Engineer: The target is a glutaredoxin domain-containing protein from a viral metagenome.

Target sequence: MEFEEPSKTVYTIYSKSGCTFCTKVKKLLQEKNYAFDMIDCDEYLLDDKEGFLEFIKDRAGKEYRTFPIVFRCGNFVGGFTETKKLIDIEEVFAGF

Starting minibinder: GEEEDKIFFRKYEKKFMILANKLKNFSKNLRELVFELLEEKLEKLEKNNQLREALIFLKFMAKLYKFDDPEFIKFLKEVYSKLIEELSR

Folding the sequences together gives this model.
Amino acid sequence: MEFEEPSKTVYTIYSKSGCTFCTKVKKLLQEKNYAFDMIDCDEYLLDDKEGFLEFIKDRAGKEYRTFPIVFRCGNFVGGFTETKKLIDIEEVFAGF
Amino acid sequence: GEEEDKIFFRKYEKKFMILANKLKNFSKNLRELVFELLEEKLEKLEKNNQLREALIFLKFMAKLYKFDDPEFIKFLKEVYSKLIEELSR
């Protein structure tokens, strides 16, 4: 099964149905005016869950099985908490 | 000069202390992403001819950070030296 690659130019959110923190990270990026792609993984998880998680592992450099799964410009960030940490830092830089 | 640096650091000291606290608990992966953000910001400041702001920002970051990653420390020192050289011309 072919999985969509994370964007090399914006944030990417891999999400699934019923994921509260997927909604929270989407809102965070929207509120802070960050461009992003959101990829619905429901079919991936139904059709080839282990293949998808291996695809993520290869790109994240570690096993990561919880949603959301966030990348920035092709680099793995983590979930909601890690994304918020990174954005908080970027806001300090923007104050210059 | 040194007096202007003191005024700038006093104005932004609280922001830089918040930054230092946030970074001390970052994973290696997140610290590398912060490194990329820092490079992006410095390029923007250089394009805008804001070299003094870039130098003061790095100077403050270098003084506040206690990183156990020598490659990150090396990068900060290299950028600092480069900016000092540019401002001295």

Analyst: All structures and binding outcomes here come from a model, not from measurement.

Engineer: The first step edits the starting binder with M61L. What happens?

Analyst: It is predicted to be harmful. M61, in the binder's third helix, rests against target F93, and with leucine the model cannot place the binder reliably. Both are hydrophobic, so the fit may depend on methionine's longer, more flexible chain.

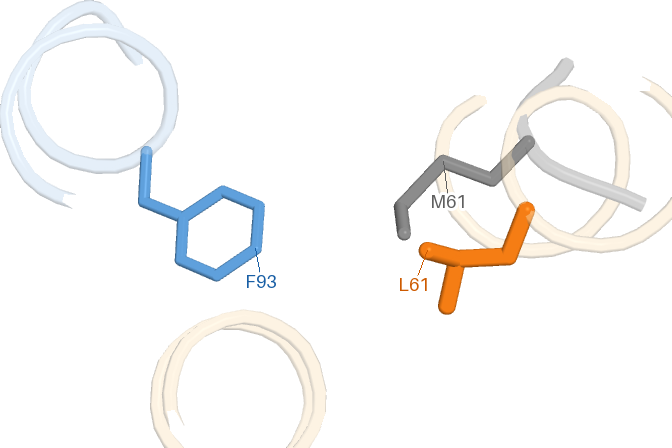
M61L overlaid on the earlier pose near F93, with the old side chain gray, the new one orange and target residues blue. In every panel, a dashed line is a polar contact in that particular model; the description keeps to bonds found in a majority of the models.

Engineer: What about L19Q?

Analyst: Predicted affinity is lower. L19, in the binder's first helix, lies against target I89 and V92, while the glutamine variant has no dependable pose. Those nonpolar side chains offer an amide no hydrogen bonds, which probably makes it a poor neighbor.

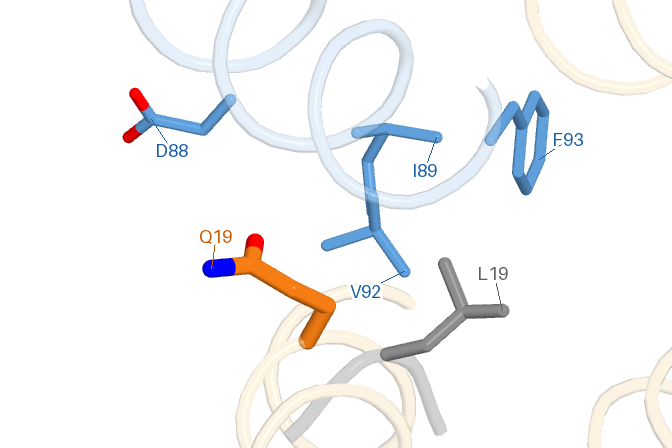
L19Q beside target D88, I89, V92 and F93.

Engineer: And L38S, in the second helix?

Analyst: That is predicted to destabilize the complex severely. Binder L38 meets the ring of target F93, and with serine the binding arrangement becomes uncertain. A small polar residue likely leaves that ring poorly covered.

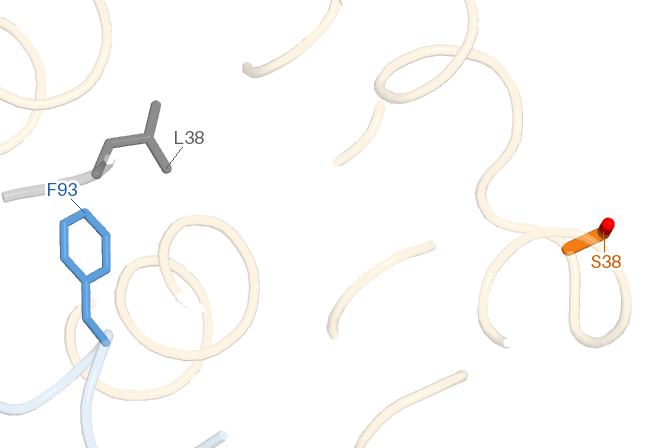
L38S overlaid on the earlier pose, with target F93.

Engineer: How does L38K compare with the baseline?

Analyst: Its predicted affinity is also far lower, again without a reliable pose. Lysine has length but ends in a charge. Together, the two edits suggest that target F93 needs nonpolar bulk here. The starting design remains the baseline.

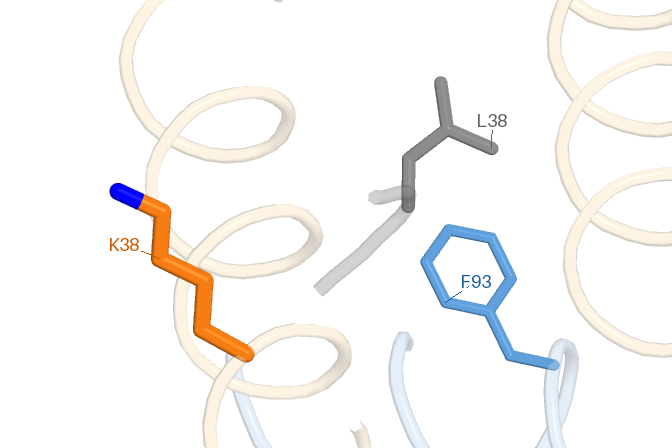
L38K overlaid on the earlier pose, with target F93.

Engineer: What does Y12M do?

Analyst: It is predicted to be very helpful, and becomes the baseline. In the binder's first helix, tyrosine only grazes target G95, whereas methionine settles against target F96. Binder K15 also gains contact with target V92 and F93, including a hydrogen bond to the V92 backbone. Meanwhile, binder L19 loses target V92, binder L23 loses target I89, and binder L37 loses target F93. The slimmer, flexible side chain may let the helix sit more favorably against the target's tail.

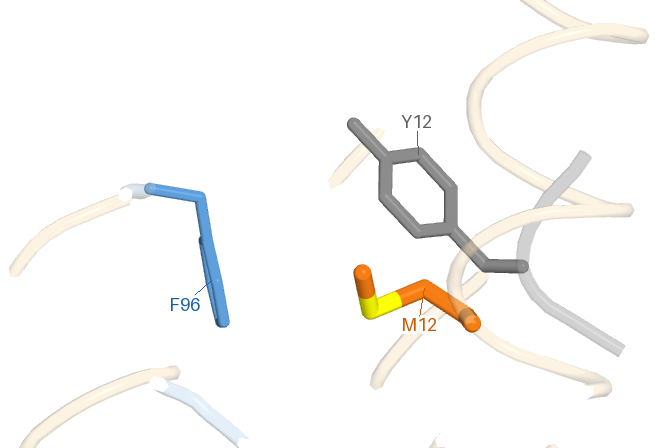
Y12M near target F96, with the old binder overlaid on the new pose.

Engineer: With M12 in place, what about K22P?

Analyst: Predicted affinity falls sharply. Binder K22 leans on target I89, but proline keeps no consistent contact. Binder K15 loses its hold on target V92 and F93, although binder M12 and F16 pick up V92, and F16 also reaches target I89. Proline cannot donate a backbone hydrogen bond, so it probably distorts the first helix.

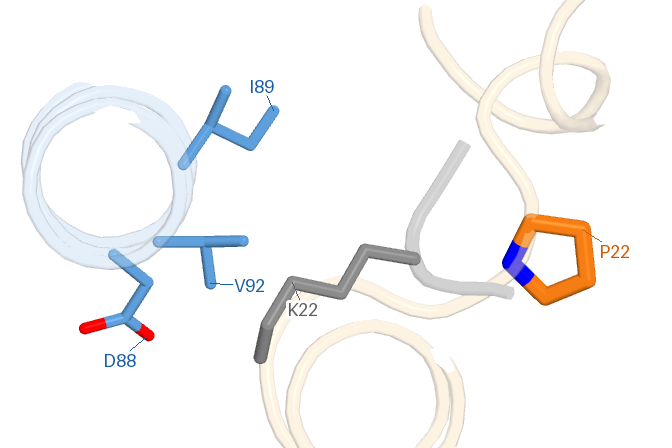
K22P with target D88, I89 and V92.

Engineer: And N25K?

Analyst: It is predicted to be very harmful. N25, at the end of the binder's first helix, only brushes target K85, and lysine makes no lasting contact. Binder K15 again loses target V92 and F93, while binder L37 regains F93. Repulsion from K85 is possible, but the contacts do not establish a cause.

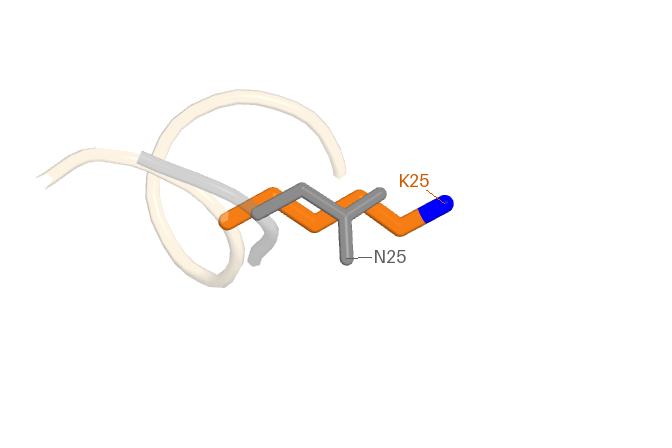
N25K, with no target residue near enough to draw.

Engineer: Next is F26Q.

Analyst: The edit is predicted to destabilize the complex greatly. From the loop after the binder's first helix, F26 covers target K85 and I89. With glutamine, the model finds no trustworthy placement. The ring presumably shields isoleucine and the carbon stem of lysine better than an amide can.

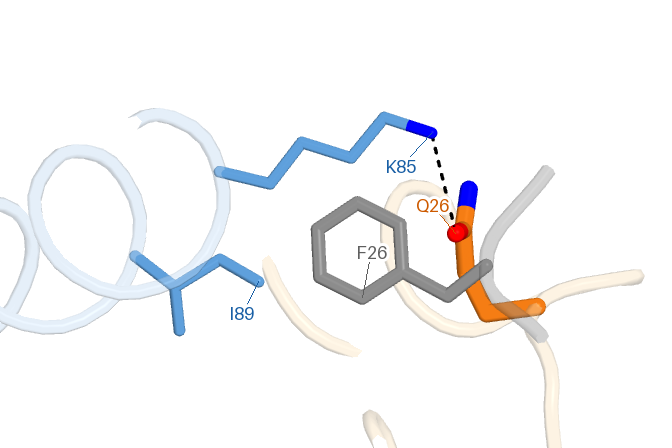
F26Q with target K85 and I89.

Engineer: How does L37R fare?

Analyst: Predicted affinity is much lower. In the binder's second helix, L37 sits among target R72, L86 and E90, and arginine leaves the pose unresolved. It could in principle pair with E90, but likely crowds the site and brings positive charge close to R72.

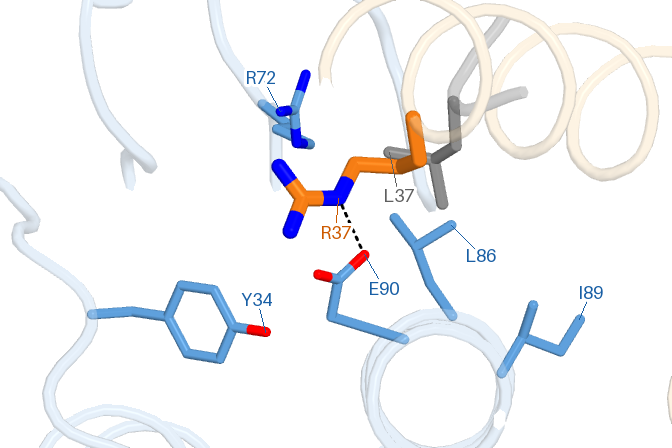
L37R among target Y34, R72, L86, I89 and E90.

Engineer: What about D68M, in a binder loop?

Analyst: That is predicted to be helpful, and joins Y12M in the baseline. Neither aspartate nor methionine touches the target consistently. Binder K41 gains a hydrogen bond to the backbone of target F93, so the effect may be indirect, though the contacts do not show how.

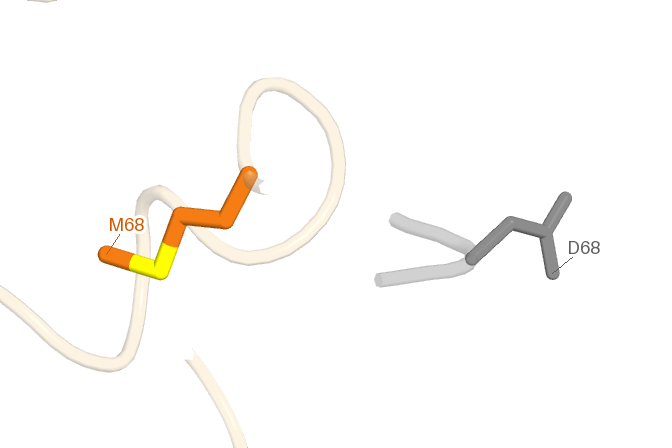
D68M, with the old binder overlaid on the new pose and no target residue within drawing range.

Engineer: What follows from L45K?

Analyst: A large drop in predicted affinity. L45, late in the binder's second helix, contacts the target's terminal F96. The lysine variant cannot be positioned with confidence, plausibly because a charged group replaces the ring's hydrophobic partner.

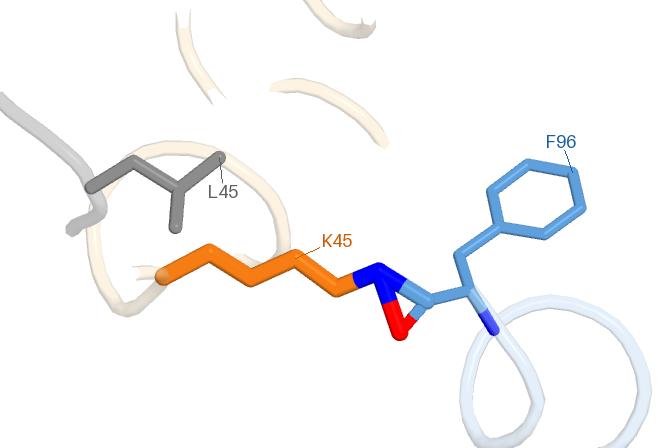
L45K beside target F96.

Engineer: And L37V?

Analyst: It is predicted to stabilize the complex, so it is carried forward too. In this baseline, binder L37 touches target L86 and E90, and valine keeps only E90. Binder K44 gains a hydrogen bond to the backbone of target F96, while binder I18 loses target V92. Given the arginine result, a compact, uncharged residue may let the helix seat better, even though that residue touches less.

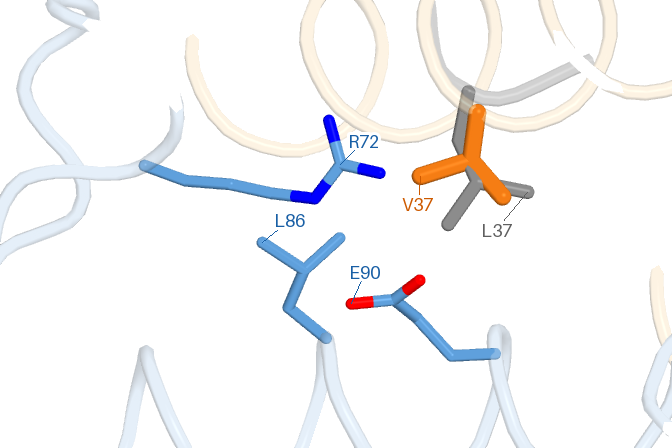
L37V with target R72, L86 and E90.

Engineer: Back in the first helix, what does F16H do?

Analyst: It is predicted to be strongly harmful. Binder F16 now lies against target F93, a contact histidine fails to maintain. Its smaller, more polar ring seems a poor substitute in this hydrophobic cluster.

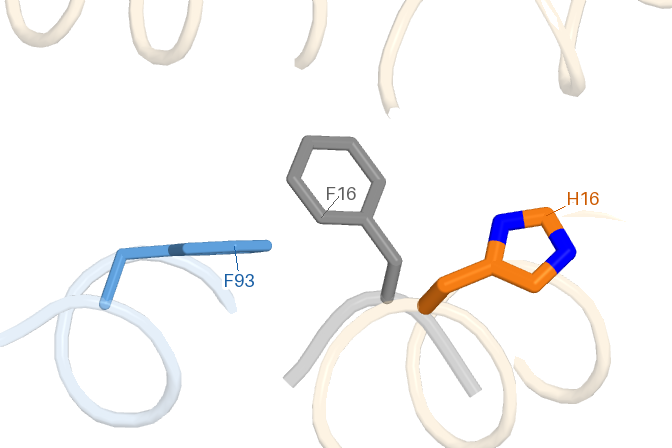
F16H near target F93.

Engineer: And F16L at the same position?

Analyst: Predicted affinity is far lower here too. Leucine also loses target F93, and binder K44 and L45 both let go of target F96. Neither a polar ring nor a smaller hydrophobe suffices, suggesting that phenylalanine's size and nonpolar face both matter.

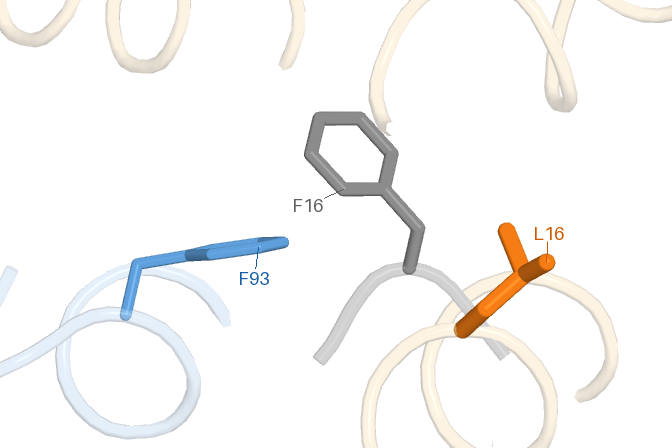
F16L near target F93.

Engineer: What happens with L45A?

Analyst: It is predicted to destabilize the complex markedly. Binder L45 supports target F96, and with alanine no dependable pose emerges. Alanine is probably too short to reach the ring. Alongside L45K, this points to a need for a sizable hydrophobic side chain.

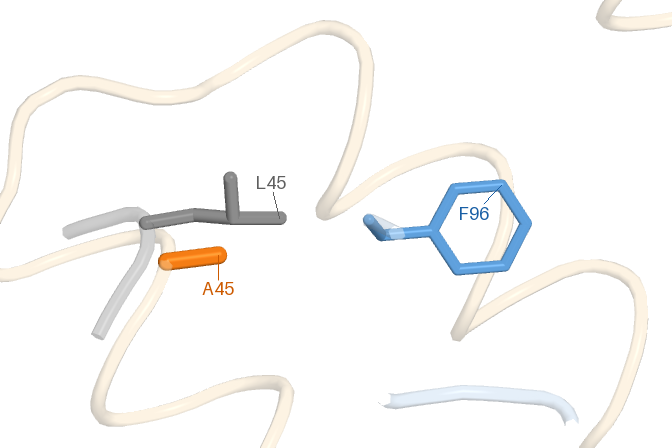
L45A beside target F96.

Engineer: How about L30S?

Analyst: That step is predicted to be very harmful. L30, early in the binder's second helix, nestles against target K85 and L86. Serine leaves the binder's placement in doubt, likely because it removes a close nonpolar fit.

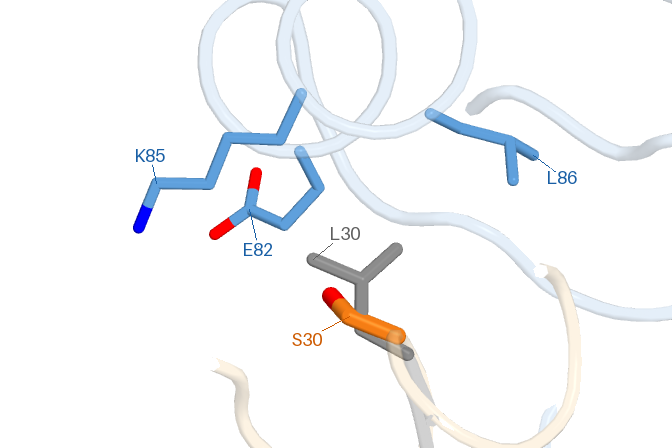
L30S overlaid on the earlier pose, with target E82, K85 and L86.

Engineer: And K22H?

Analyst: It is predicted to be harmless, with no clear gain, so the baseline keeps lysine. Histidine touches target I89 just as lysine does. Taken with K22P, this suggests that the binder needs an intact helix and some contact here more than a particular charge.

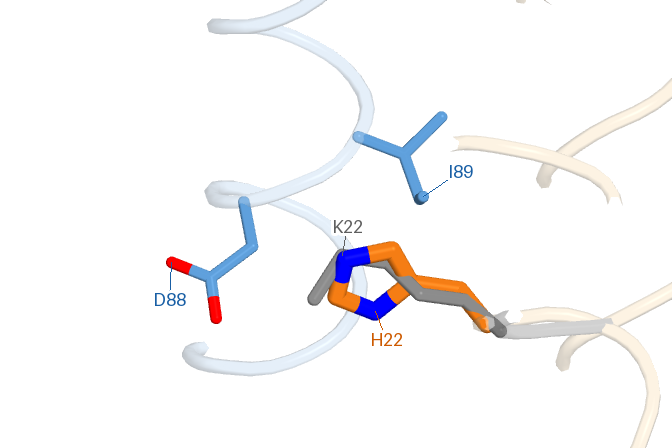
K22H with target D88 and I89.

Engineer: What does L30Y do?

Analyst: Predicted affinity drops steeply. Tyrosine trades leucine's snug contact with target K85 and L86 for contact with target E82 and hydrogen bonds to the E82 and L86 backbone. Elsewhere, binder K22 loses target I89, and binder N29 and K44 lose their hydrogen bonds to the backbone of target F76 and F96, respectively. The larger ring may push the binder out of position, a cost its new bonds apparently cannot repay.

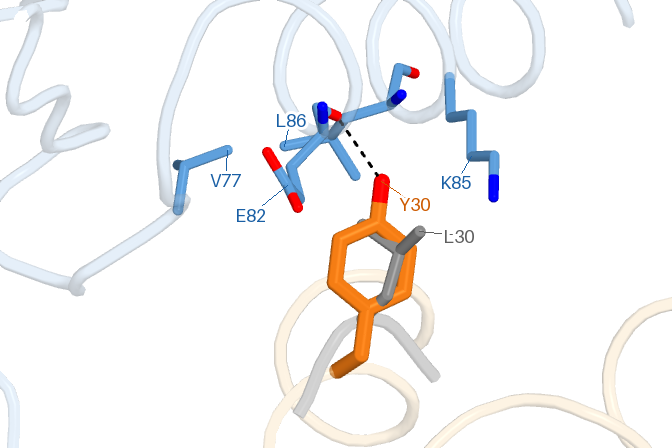
L30Y among target V77, E82, K85 and L86.

Engineer: And E40Q?

Analyst: Predicted affinity is about the same, and the baseline stays. E40, in the binder's second helix, forms a salt bridge with target R72, and glutamine replaces it with a hydrogen bond. A neutral polar partner appears to serve about as well.

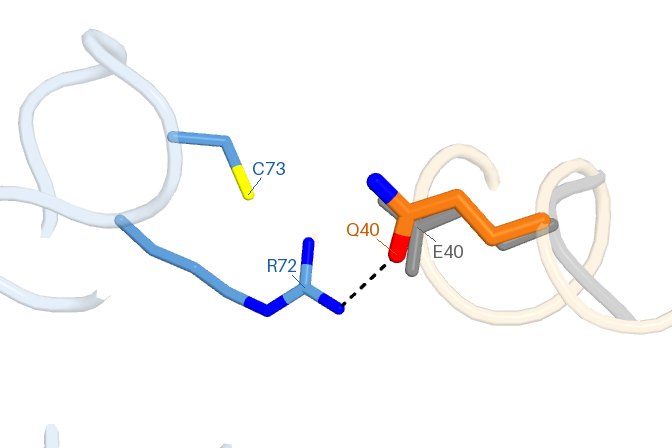
E40Q with target R72 and C73.

Engineer: Which design is best overall?

Analyst: The one carrying Y12M, L37V and D68M. Its predicted affinity is far higher than the starting design's, and its interface is modelled with confidence.

Final sequence: GEEEDKIFFRKMEKKFMILANKLKNFSKNLRELVFEVLEEKLEKLEKNNQLREALIFLKFMAKLYKFMDPEFIKFLKEVYSKLIEELSR

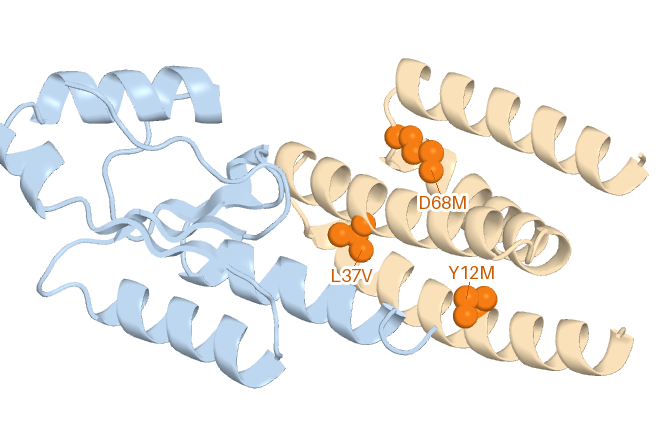
The final complex, with the target pale blue, the binder pale orange and side chains that differ from the start as orange spheres.

Engineer: So what does this target want from a binder?

Analyst: The predictions favor well-fitted hydrophobic cover for its last helix and tail, especially target I89, F93 and F96. Around F93, they favor phenylalanine at binder position 16 and leucine at 38, with methionine preferred to leucine at 61. Around F96, they favor flexible methionine at 12 and leucine at 45. Binder L19, F26 and L30 cover the patch formed by target K85, L86 and I89, while compact valine suits binder position 37, beside target E90.

Polar contacts accompany that core. Binder K15, N29, K41 and K44 hydrogen-bond to the target's backbone, though none was edited directly. Binder position 40 accepts glutamate or glutamine opposite target R72, and position 22 accepts lysine or histidine. Away from the interface, methionine is favored at binder position 68, for reasons that remain unclear.

The predictions disfavor polar or charged replacements in the binder's hydrophobic core of contacts, smaller side chains at 16, 38 or 45, bulky ones such as tyrosine at 30 or arginine at 37, proline at 22 and lysine at 25. Across these steps, matching each side chain's size and shape to its site appears to matter more than adding contacts.